The target is a single-strand binding protein family protein from Eubacteriaceae, and the binder is a nanobody; residues are counted straight along each chain as shown.

Target sequence: MFNVTGYAKVYDLDRNEKFIKCNLSTAKKNKHGEYEYMHWRGRIVGSAVDKMKEINEGDLIKIENAIAENYYVKEKQRAFTSIVIFDLEKHKKKS

Starting nanobody: QVQLVESGGGSVQAGGSLRLSCAASGKMYDVFAMGWFRQAPGKEREGVAALSRFGGSTYYADSVKGRFTVSLDNAKNTVYLQMNSLKPEDTALYYCAAAYEFNGYGVSESDVAYWGQGTQVTVSA

This is the structural model for those sequences.
């Protein structure tokens, strides 16, 4: 399992009682000082679901405990990667 | 579930222009790219243009570069295809597609998660 931590904005929130699916947007600075954005499939599970009640589209979260999961779907003959989040906090960009 | 609804097809004389629209609704979690395919009678369906939902690269088939422009209105989840300088060989059934992946060289049909029903474009000489 690859452990994942860091900051991401959340989009395309699809909520149910047990888990939340979303798009995670992460950024890095390139050699020219410009931000580049990457997107990941996200799945928020367990007690992290309750913490998402105060999180809206485009909000920044700090991922405290997550793994990268790679799974194969035979019908699509394709592997998918998701970031499965077990713990997070809402983050405000003041510090 | 994502539903795709195309509009804007029709008939036009060669040299004319058309703008296709495709509105997406539903849960967009699995959709990383949107774009357009087309199928002329007796031919295989081919990719026309695509872009990432999140900015970055676009793809155009060589046959449409410089004439067609793909764009996305994020607020409406609507992808557009502006088709200028139309030629009779552009005549086809045009399909909106929403895909799992965008690799910078287009969208393979195997990456398409959802298809529209298609809209006809007919270009007369």
């Amino acid at each position: 399992m690859f452990n994942v931590t860091g900051y991401a904005k959340v989009y395309d929130l699809d909520r149910n009682e047990k888990f939340i699916k979303c798009n995670l947007s992460t950024a890095k600075k390139n050699k020219h000082g410009e931000y580049e954005y990457m997107h990941w499939r996200g799945r928020i599970v367990g007690s992290a679901v309750d913490k998402m009640k105060e999180i809206n589209e485009g909000d920044l979260i700090k991922i405290e405990n997550a793994i990268a999961e790679n799974y194969y779907v035979k019908e699509k003959q394709r592997a998918f990667t998701s970031i499965v989040i077990f713990d997070l906090e809402k983050h405000k960009k003041k510090s | 579930q994502v539903q795709l609804v195309e509009s804007g097809g029709g008939s036009v004389q060669a040299g004319g222009s058309l703008r296709l629209s495709c509105a997406a609704s539903g849960k967009m979690y699995d959709v990383f790219a949107m774009g357009w395919f087309r199928q002329a009678p007796g031919k295989e369906r081919e990719g026309v243009a695509a872009l990432s939902r999140f900015g970055g690269s676009t793809y155009y088939a060589d046959s449409v570069k410089g004439r067609f422009t793909v764009s996305l209105d994020n607020a409406k989840n609507t992808v557009y295809l502006q088709m200028n300088s139309l030629k009779p060989e552009d005549t086809a059934l045009y399909y909106c597609a929403a895909a799992y992946e965008f690799n910078g060289y287009g969208v393979s049909e195997s990456d398409v998660a959802y298809w529209g029903q298609g809209t006809q474009v007919t270009v007369s000489a």

Every structure and every outcome described here was computed; none of the binding was measured in an assay.

## Candidate 1: p.Tyr100Ser

The p.Tyr100Ser candidate looked like a far worse binder than the parent, here the starting nanobody, in the predictions. Binder Tyr100 sits in CDR3, the third binding loop. In the parent its ring packed against target Lys76, Arg78 and Phe80, while its backbone hydrogen-bonded to target Arg41. The serine could not be placed with any confidence. A likely reason is size: serine is too small to replace the broad contact of an aromatic ring. The parent was kept.

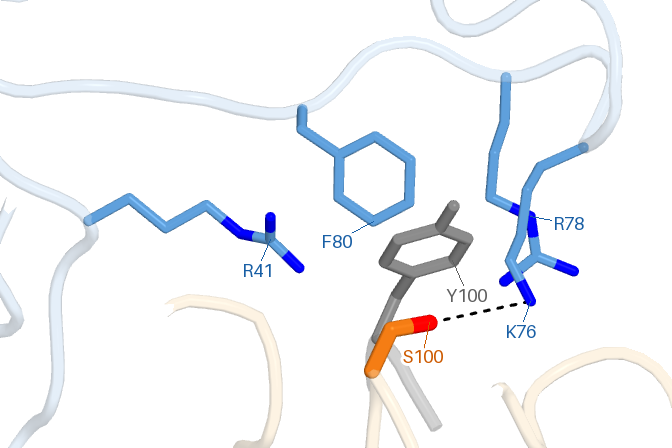
Close-up of p.Tyr100Ser, with the old side chain in gray, the new one in orange and target residues Arg41, Lys76, Arg78 and Phe80 in blue. These views use one predicted model apiece and draw its polar contacts as dashes; the description keeps to bonds found in a majority of the models.

## Candidate 2: p.Lys27Tyr

Taken on its own, p.Lys27Tyr appeared to be roughly binding-neutral in the predictions. Binder Lys27, in CDR1, had rested against target Asp14. The new tyrosine touched both Asp12 and Asp14, and its side chain hydrogen-bonded to the backbone of Asp12. Nearby, binder Tyr29, Ser52 and Phe54 picked up contacts with target Asn23, His39 and Tyr11. Perhaps these gains only offset the loss of a positive charge beside two acidic residues. The change was not carried forward.

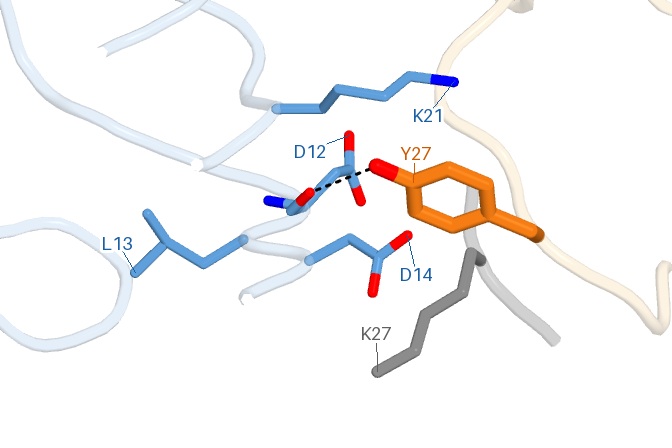
Close-up of p.Lys27Tyr, showing target residues Asp12, Leu13, Asp14 and Lys21.

## Candidate 3: p.Arg53Leu

The p.Arg53Leu form of the binder was predicted to grip the target far less tightly. Binder Arg53, in CDR2, had formed a salt bridge with target Asp12, a pairing of opposite charges. No reliable position emerged for the leucine. Leucine carries no charge, so it cannot form that salt bridge, which probably accounts for at least part of the drop. The starting nanobody remained the parent.

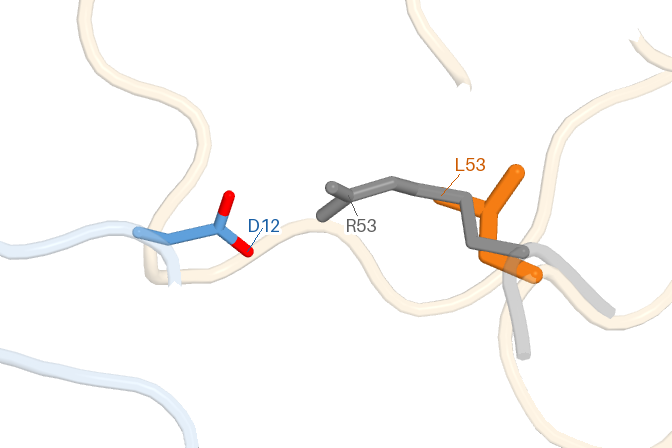
Close-up of p.Arg53Leu, with the variant laid onto the earlier design's pose and target residue Asp12 shown.

## Candidate 4: p.Phe32Tyr

Change: p.Phe32Tyr. Predicted effect on the binder's hold on the target: looser. Binder Phe32, in CDR1, had packed its ring against target His39, Trp40 and Arg41. Tyrosine keeps the ring but adds a polar hydroxyl group, and its placement was uncertain. The added polarity may suit this packed spot poorly, though without a trustworthy pose that is only a suggestion. The parent still carried Phe32.

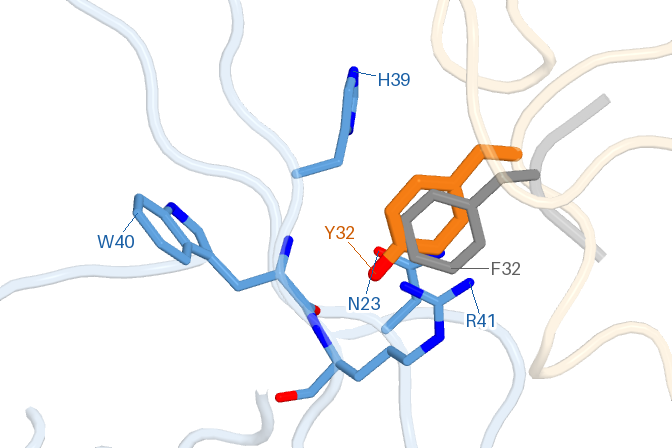
Close-up of p.Phe32Tyr, showing target residues Asn23, His39, Trp40 and Arg41.

## Candidate 5: p.Asp30Glu

For the p.Asp30Glu candidate, we'd expect binding to be stronger than the parent's, according to the predictions. Binder Asp30, in CDR1, had made a salt bridge with target Arg41 and a backbone hydrogen bond to the same residue. Glutamate kept the backbone bond but moved its salt bridge to target Lys76. Its longer side chain plausibly helps it reach that lysine. Elsewhere, binder Tyr29 now touched Asp14, and the backbone of binder Ser110 hydrogen-bonded to Arg78. This change was carried forward, so the parent now had Glu30.

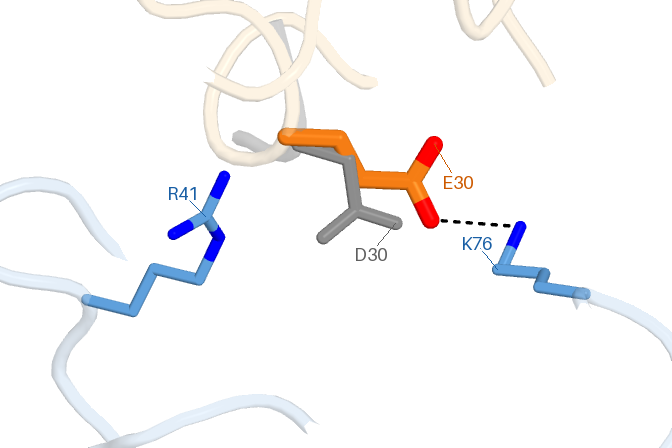
Close-up of p.Asp30Glu, showing target residues Arg41 and Lys76.

## Candidate 6: p.Phe32Glu

Here is the call for p.Phe32Glu, made on the Glu30 parent: predicted binding was far down. Phe32 still lay against target His39, Trp40 and Arg41 in that parent. Glutamate had no confident placement. Although its negative charge could in principle attract Arg41, it offers no aromatic surface for the neighbouring His39 and Trp40, and that loss probably matters more. The Glu30 parent was retained.

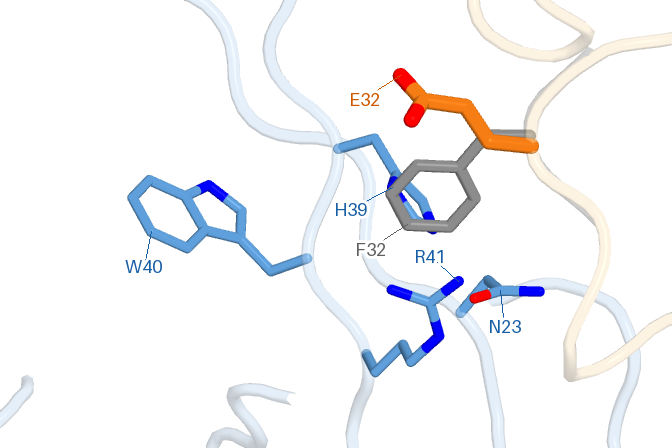
Close-up of p.Phe32Glu, showing target residues Asn23, His39, Trp40 and Arg41.

## Candidate 7: p.Met28Tyr

The p.Met28Tyr candidate looked like a worse binder than the parent in the predictions. Binder Met28, in CDR1, had packed against target Asp12. The tyrosine kept only a marginal contact with that residue, even though neighbouring binder Tyr29 gained a hydrogen bond to target Lys21. The larger ring may simply fit less well here, and the new bond evidently did not make up for it. Met28 stayed in the parent.

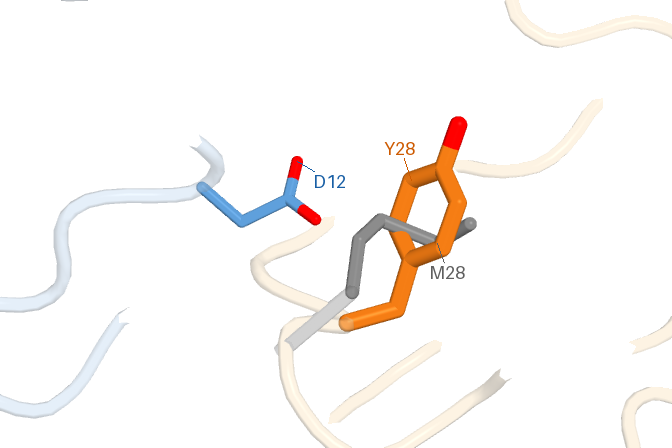
Close-up of p.Met28Tyr, showing target residue Asp12.

## Candidate 8: p.Arg53Asn

Taken on its own, p.Arg53Asn appeared to disfavor binding strongly in the predictions. The parent's Arg53 held target Asp12 through a salt bridge. Asparagine is polar but uncharged, and its position could not be predicted with confidence. Together with the leucine candidate, this suggests that polarity alone is not enough and that a positive charge is what matters opposite Asp12. The parent kept its arginine.

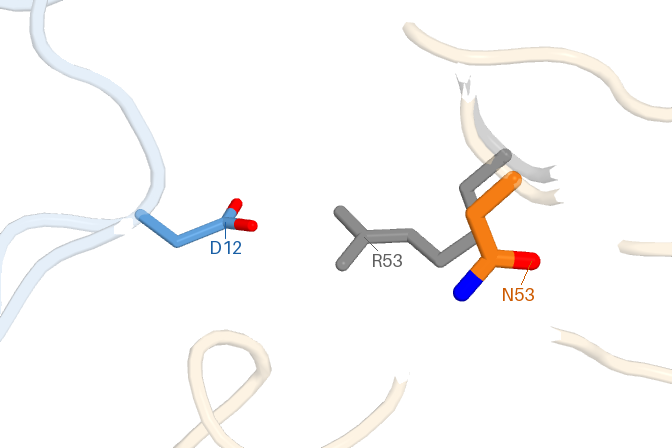
Close-up of p.Arg53Asn, showing target residue Asp12.

## Candidate 9: p.Ser110Arg

The p.Ser110Arg form of the binder was predicted to grip the target about as tightly as the parent. Binder Ser110, in CDR3, had contributed a backbone hydrogen bond to target Arg78. With arginine there, that bond was gone and only a slight contact with Arg78 remained. Two positive charges would not be expected to attract each other, yet the predicted cost was negligible, so this contact seems to carry little weight. The change was not adopted.

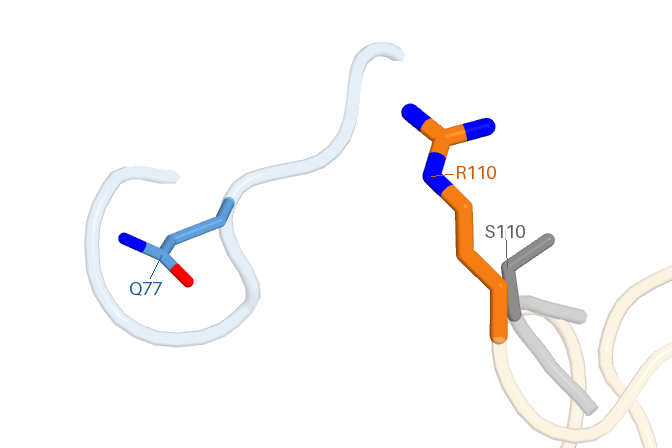
Close-up of p.Ser110Arg, showing target residue Gln77.

## Candidate 10: p.Tyr29Glu

Change: p.Tyr29Glu. Predicted effect on the binder's hold on the target: looser. Binder Tyr29, in CDR1, had packed against target Asp14, Lys21 and Cys22. Glutamate gave up that packing for a backbone hydrogen bond to target Asn23. Binder Phe32, Ser52 and Phe54 gained contacts with Asn23, His39 and Tyr11, but Lys27 lost its salt bridge with Asp14 and Met28 its contact with Asp12. The lost charge pair is one plausible reason the gains did not pay off. Tyr29 stayed.

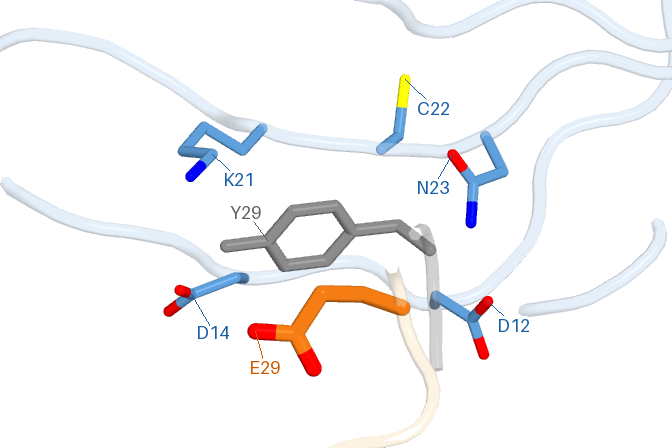
Close-up of p.Tyr29Glu, showing target residues Asp12, Asp14, Lys21, Cys22 and Asn23.

## Candidate 11: p.Phe32Tyr

For the p.Phe32Tyr candidate, tried again but now alongside Glu30, we'd expect binding to be weaker than the parent's, on the predictions. This time the tyrosine could be placed: it packed against target His39 but no longer against Trp40 or Arg41. The ring was still present, so the extra hydroxyl group probably disturbs the packing that phenylalanine achieves. Phe32 remained in the parent.

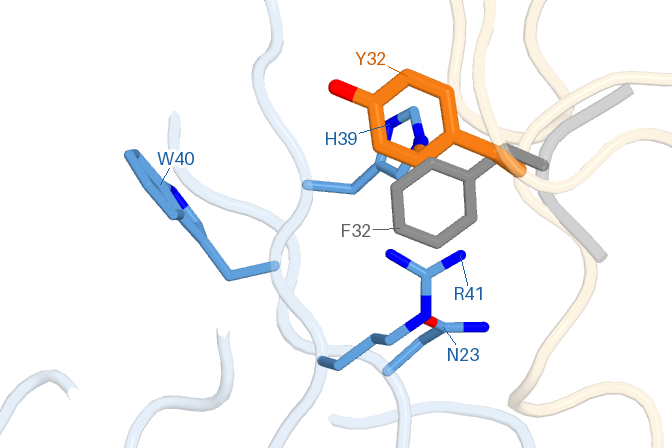
Close-up of p.Phe32Tyr in the Glu30 parent, showing target residues Asn23, His39, Trp40 and Arg41.

## Candidate 12: p.Tyr29Phe

Here is the call for p.Tyr29Phe: predicted binding was far down. The change removes only the hydroxyl group from a residue that had packed against target Asp14, Lys21 and Cys22. Phenylalanine could not be positioned confidently. Losing a polar group beside charged Asp14 and Lys21 may hurt, but the parent's listed contacts at this position were packing alone, so they do not explain so large a drop. The parent was unchanged.

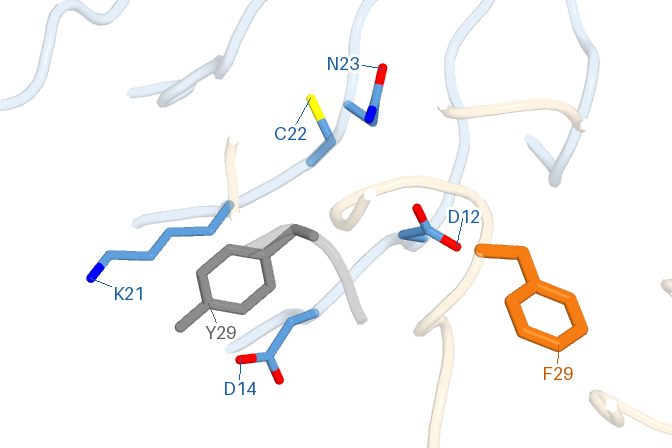
Close-up of p.Tyr29Phe, with the variant laid onto the earlier design's pose and target residues Asp12, Asp14, Lys21, Cys22 and Asn23 shown.

## Candidate 13: p.Asp111Tyr

The p.Asp111Tyr candidate looked like a worse binder than the parent in the predictions. Binder Asp111, in CDR3, had formed a salt bridge with target Arg78. Tyrosine still packed against that arginine, but without a negative charge it could not keep the salt bridge. That exchange of charge pairing for packing is the likeliest reason for the loss. Asp111 was kept.

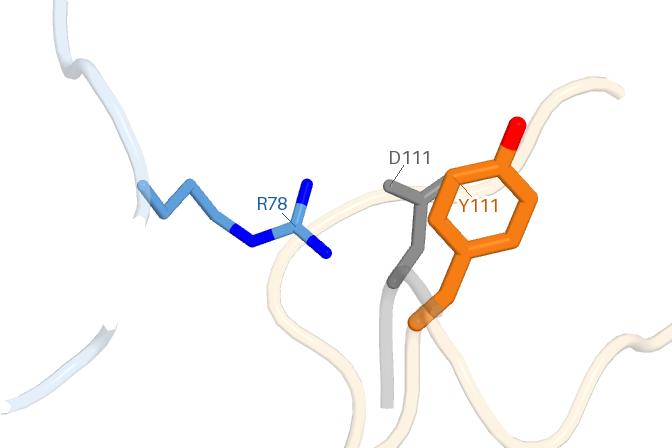
Close-up of p.Asp111Tyr, showing target residue Arg78.

## Candidate 14: p.Tyr100Asp

Taken on its own, p.Tyr100Asp appeared to disfavor binding strongly in the predictions. Tyr100 packed against target Lys76, Arg78 and Phe80, with a backbone hydrogen bond to Arg41. Aspartate's negative charge might seem at home among three positively charged residues, yet no dependable pose was found. As with serine, the missing aromatic bulk is the probable problem, and charge did not compensate. The parent kept Tyr100.

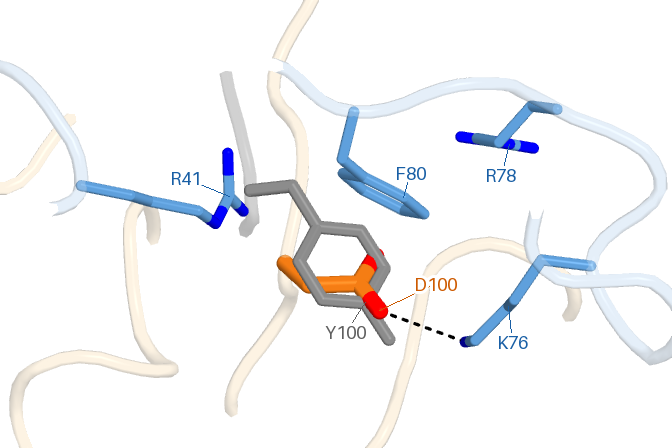
Close-up of p.Tyr100Asp, showing target residues Arg41, Lys76, Arg78 and Phe80.

## Candidate 15: p.Phe54Glu

The p.Phe54Glu form of the binder was predicted to grip the target about as tightly as the parent. Binder Phe54, in CDR2, had packed against target Asn23 and His39. Glutamate kept the contact with His39 and exchanged Asn23 for Tyr37. Since an aromatic and an acidic side chain came out level, this position appears tolerant of quite different chemistry. The parent continued with Phe54.

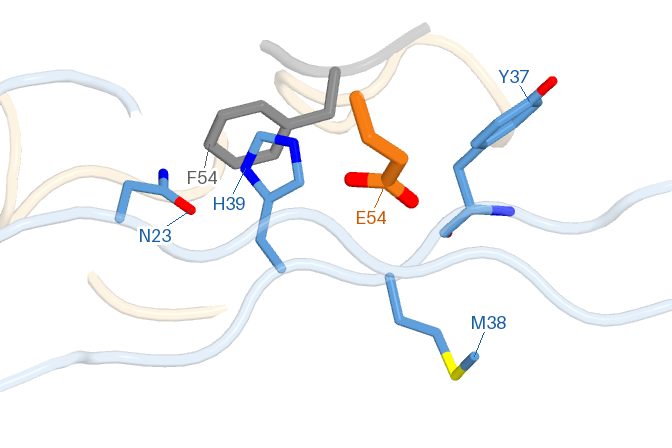
Close-up of p.Phe54Glu, showing target residues Asn23, Tyr37, Met38 and His39.

## Candidate 16: p.Tyr29Val

Change: p.Tyr29Val. Predicted effect on the binder's hold on the target: looser. Valine still packed against target Lys21 and Cys22, and touched Asp12 in place of Asp14. Binder Met28, however, lost its own contact with Asp12. Valine is smaller than tyrosine and has no polar group, so it probably offers less to this mixed, partly charged surface. Tyr29 was still in the parent.

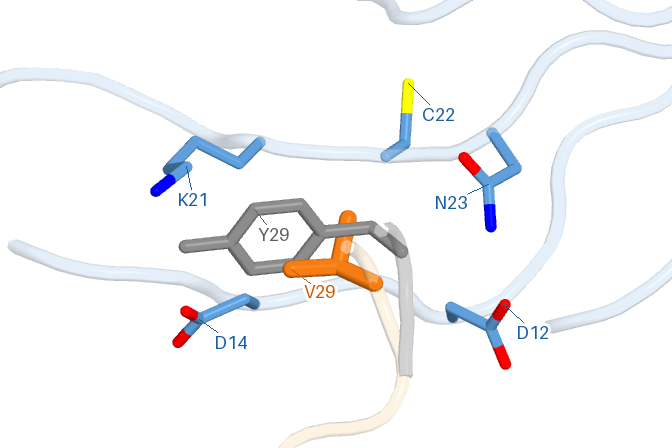
Close-up of p.Tyr29Val, showing target residues Asp12, Asp14, Lys21, Cys22 and Asn23.

## Candidate 17: p.Tyr29Asp

For the p.Tyr29Asp candidate, we'd expect binding to be far stronger than the parent's, according to the predictions. Aspartate gave up tyrosine's packing and made a backbone hydrogen bond to target Asn23. Binder Phe32 also reached Asn23, and Ser52 both packed against and hydrogen-bonded to His39, while Met28 lost Asp12. Glutamate had brought many of the same gains, but with it Lys27 lost its salt bridge to Asp14; the shorter aspartate may avoid that cost. Even so, the contacts do not fully explain the size of the difference. The new parent carried Asp29 and Glu30.

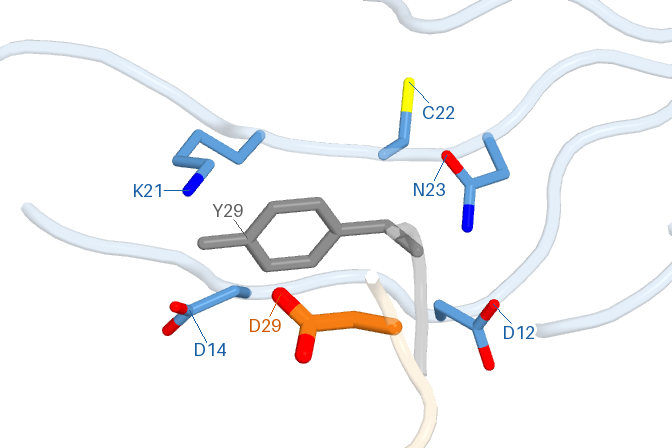
Close-up of p.Tyr29Asp, showing target residues Asp12, Asp14, Lys21, Cys22 and Asn23.

## Candidate 18: p.Phe32Asn

Here is the call for p.Phe32Asn, made on the Asp29/Glu30 parent: predicted binding was far down. Phe32 now packed against target Asn23, His39, Trp40 and Arg41. Asparagine is small, polar and not aromatic, and it had no confident placement. It probably cannot replace the ring's broad contact with this group of residues. The parent was left as it stood.

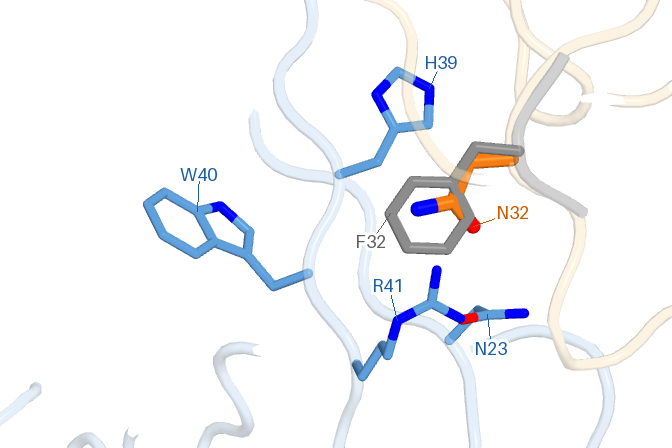
Close-up of p.Phe32Asn, showing target residues Asn23, His39, Trp40 and Arg41.

## The final design

The overall best was the parent from candidate 17, which is the starting nanobody with p.Tyr29Asp/p.Asp30Glu. It was predicted to bind far better than the start, with moderate confidence in its modelled interface.

Final nanobody: QVQLVESGGGSVQAGGSLRLSCAASGKMDEVFAMGWFRQAPGKEREGVAALSRFGGSTYYADSVKGRFTVSLDNAKNTVYLQMNSLKPEDTALYYCAAAYEFNGYGVSESDVAYWGQGTQVTVSA

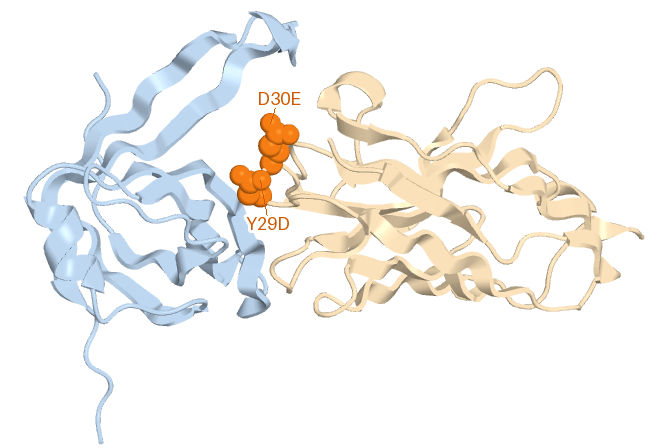
The whole final complex, with the target in pale blue, the binder in pale orange and the side chains that differ from the start as orange spheres.

## What this target wants from a binder

The predictions favor large aromatic side chains at two binder positions. Phe32 covers target Asn23, His39, Trp40 and Arg41, and there even tyrosine was predicted to be worse, while glutamate and asparagine were much worse. Tyr100 covers Lys76, Arg78 and Phe80, and neither serine nor aspartate could stand in for it.

Charge should be matched around them. Arg53 belongs opposite target Asp12, where both uncharged replacements were predicted to cost a great deal. Asp111 suits Arg78 better than tyrosine does. At position 30, glutamate was favored over aspartate, probably because it reaches Lys76. Glu101 also pairs with Arg41 in the model, but it was never varied.

Position 29 is the most exacting. Aspartate was strongly favored, yet glutamate, with the same charge, was predicted to fall below tyrosine, as were valine and phenylalanine. The lesson is therefore aspartate specifically, not any acid, and its benefit was seen only with Glu30 already present.

Other positions look more forgiving. Tyrosine at 27, glutamate at 54 and arginine at 110 were all predicted to be about neutral, which leaves room for variation there, though each rests on a single replacement. Met28 is better left alone than changed to tyrosine. Above all, the predictions advise against trading away the aromatic rings at 32 and 100 or the positive charge at 53.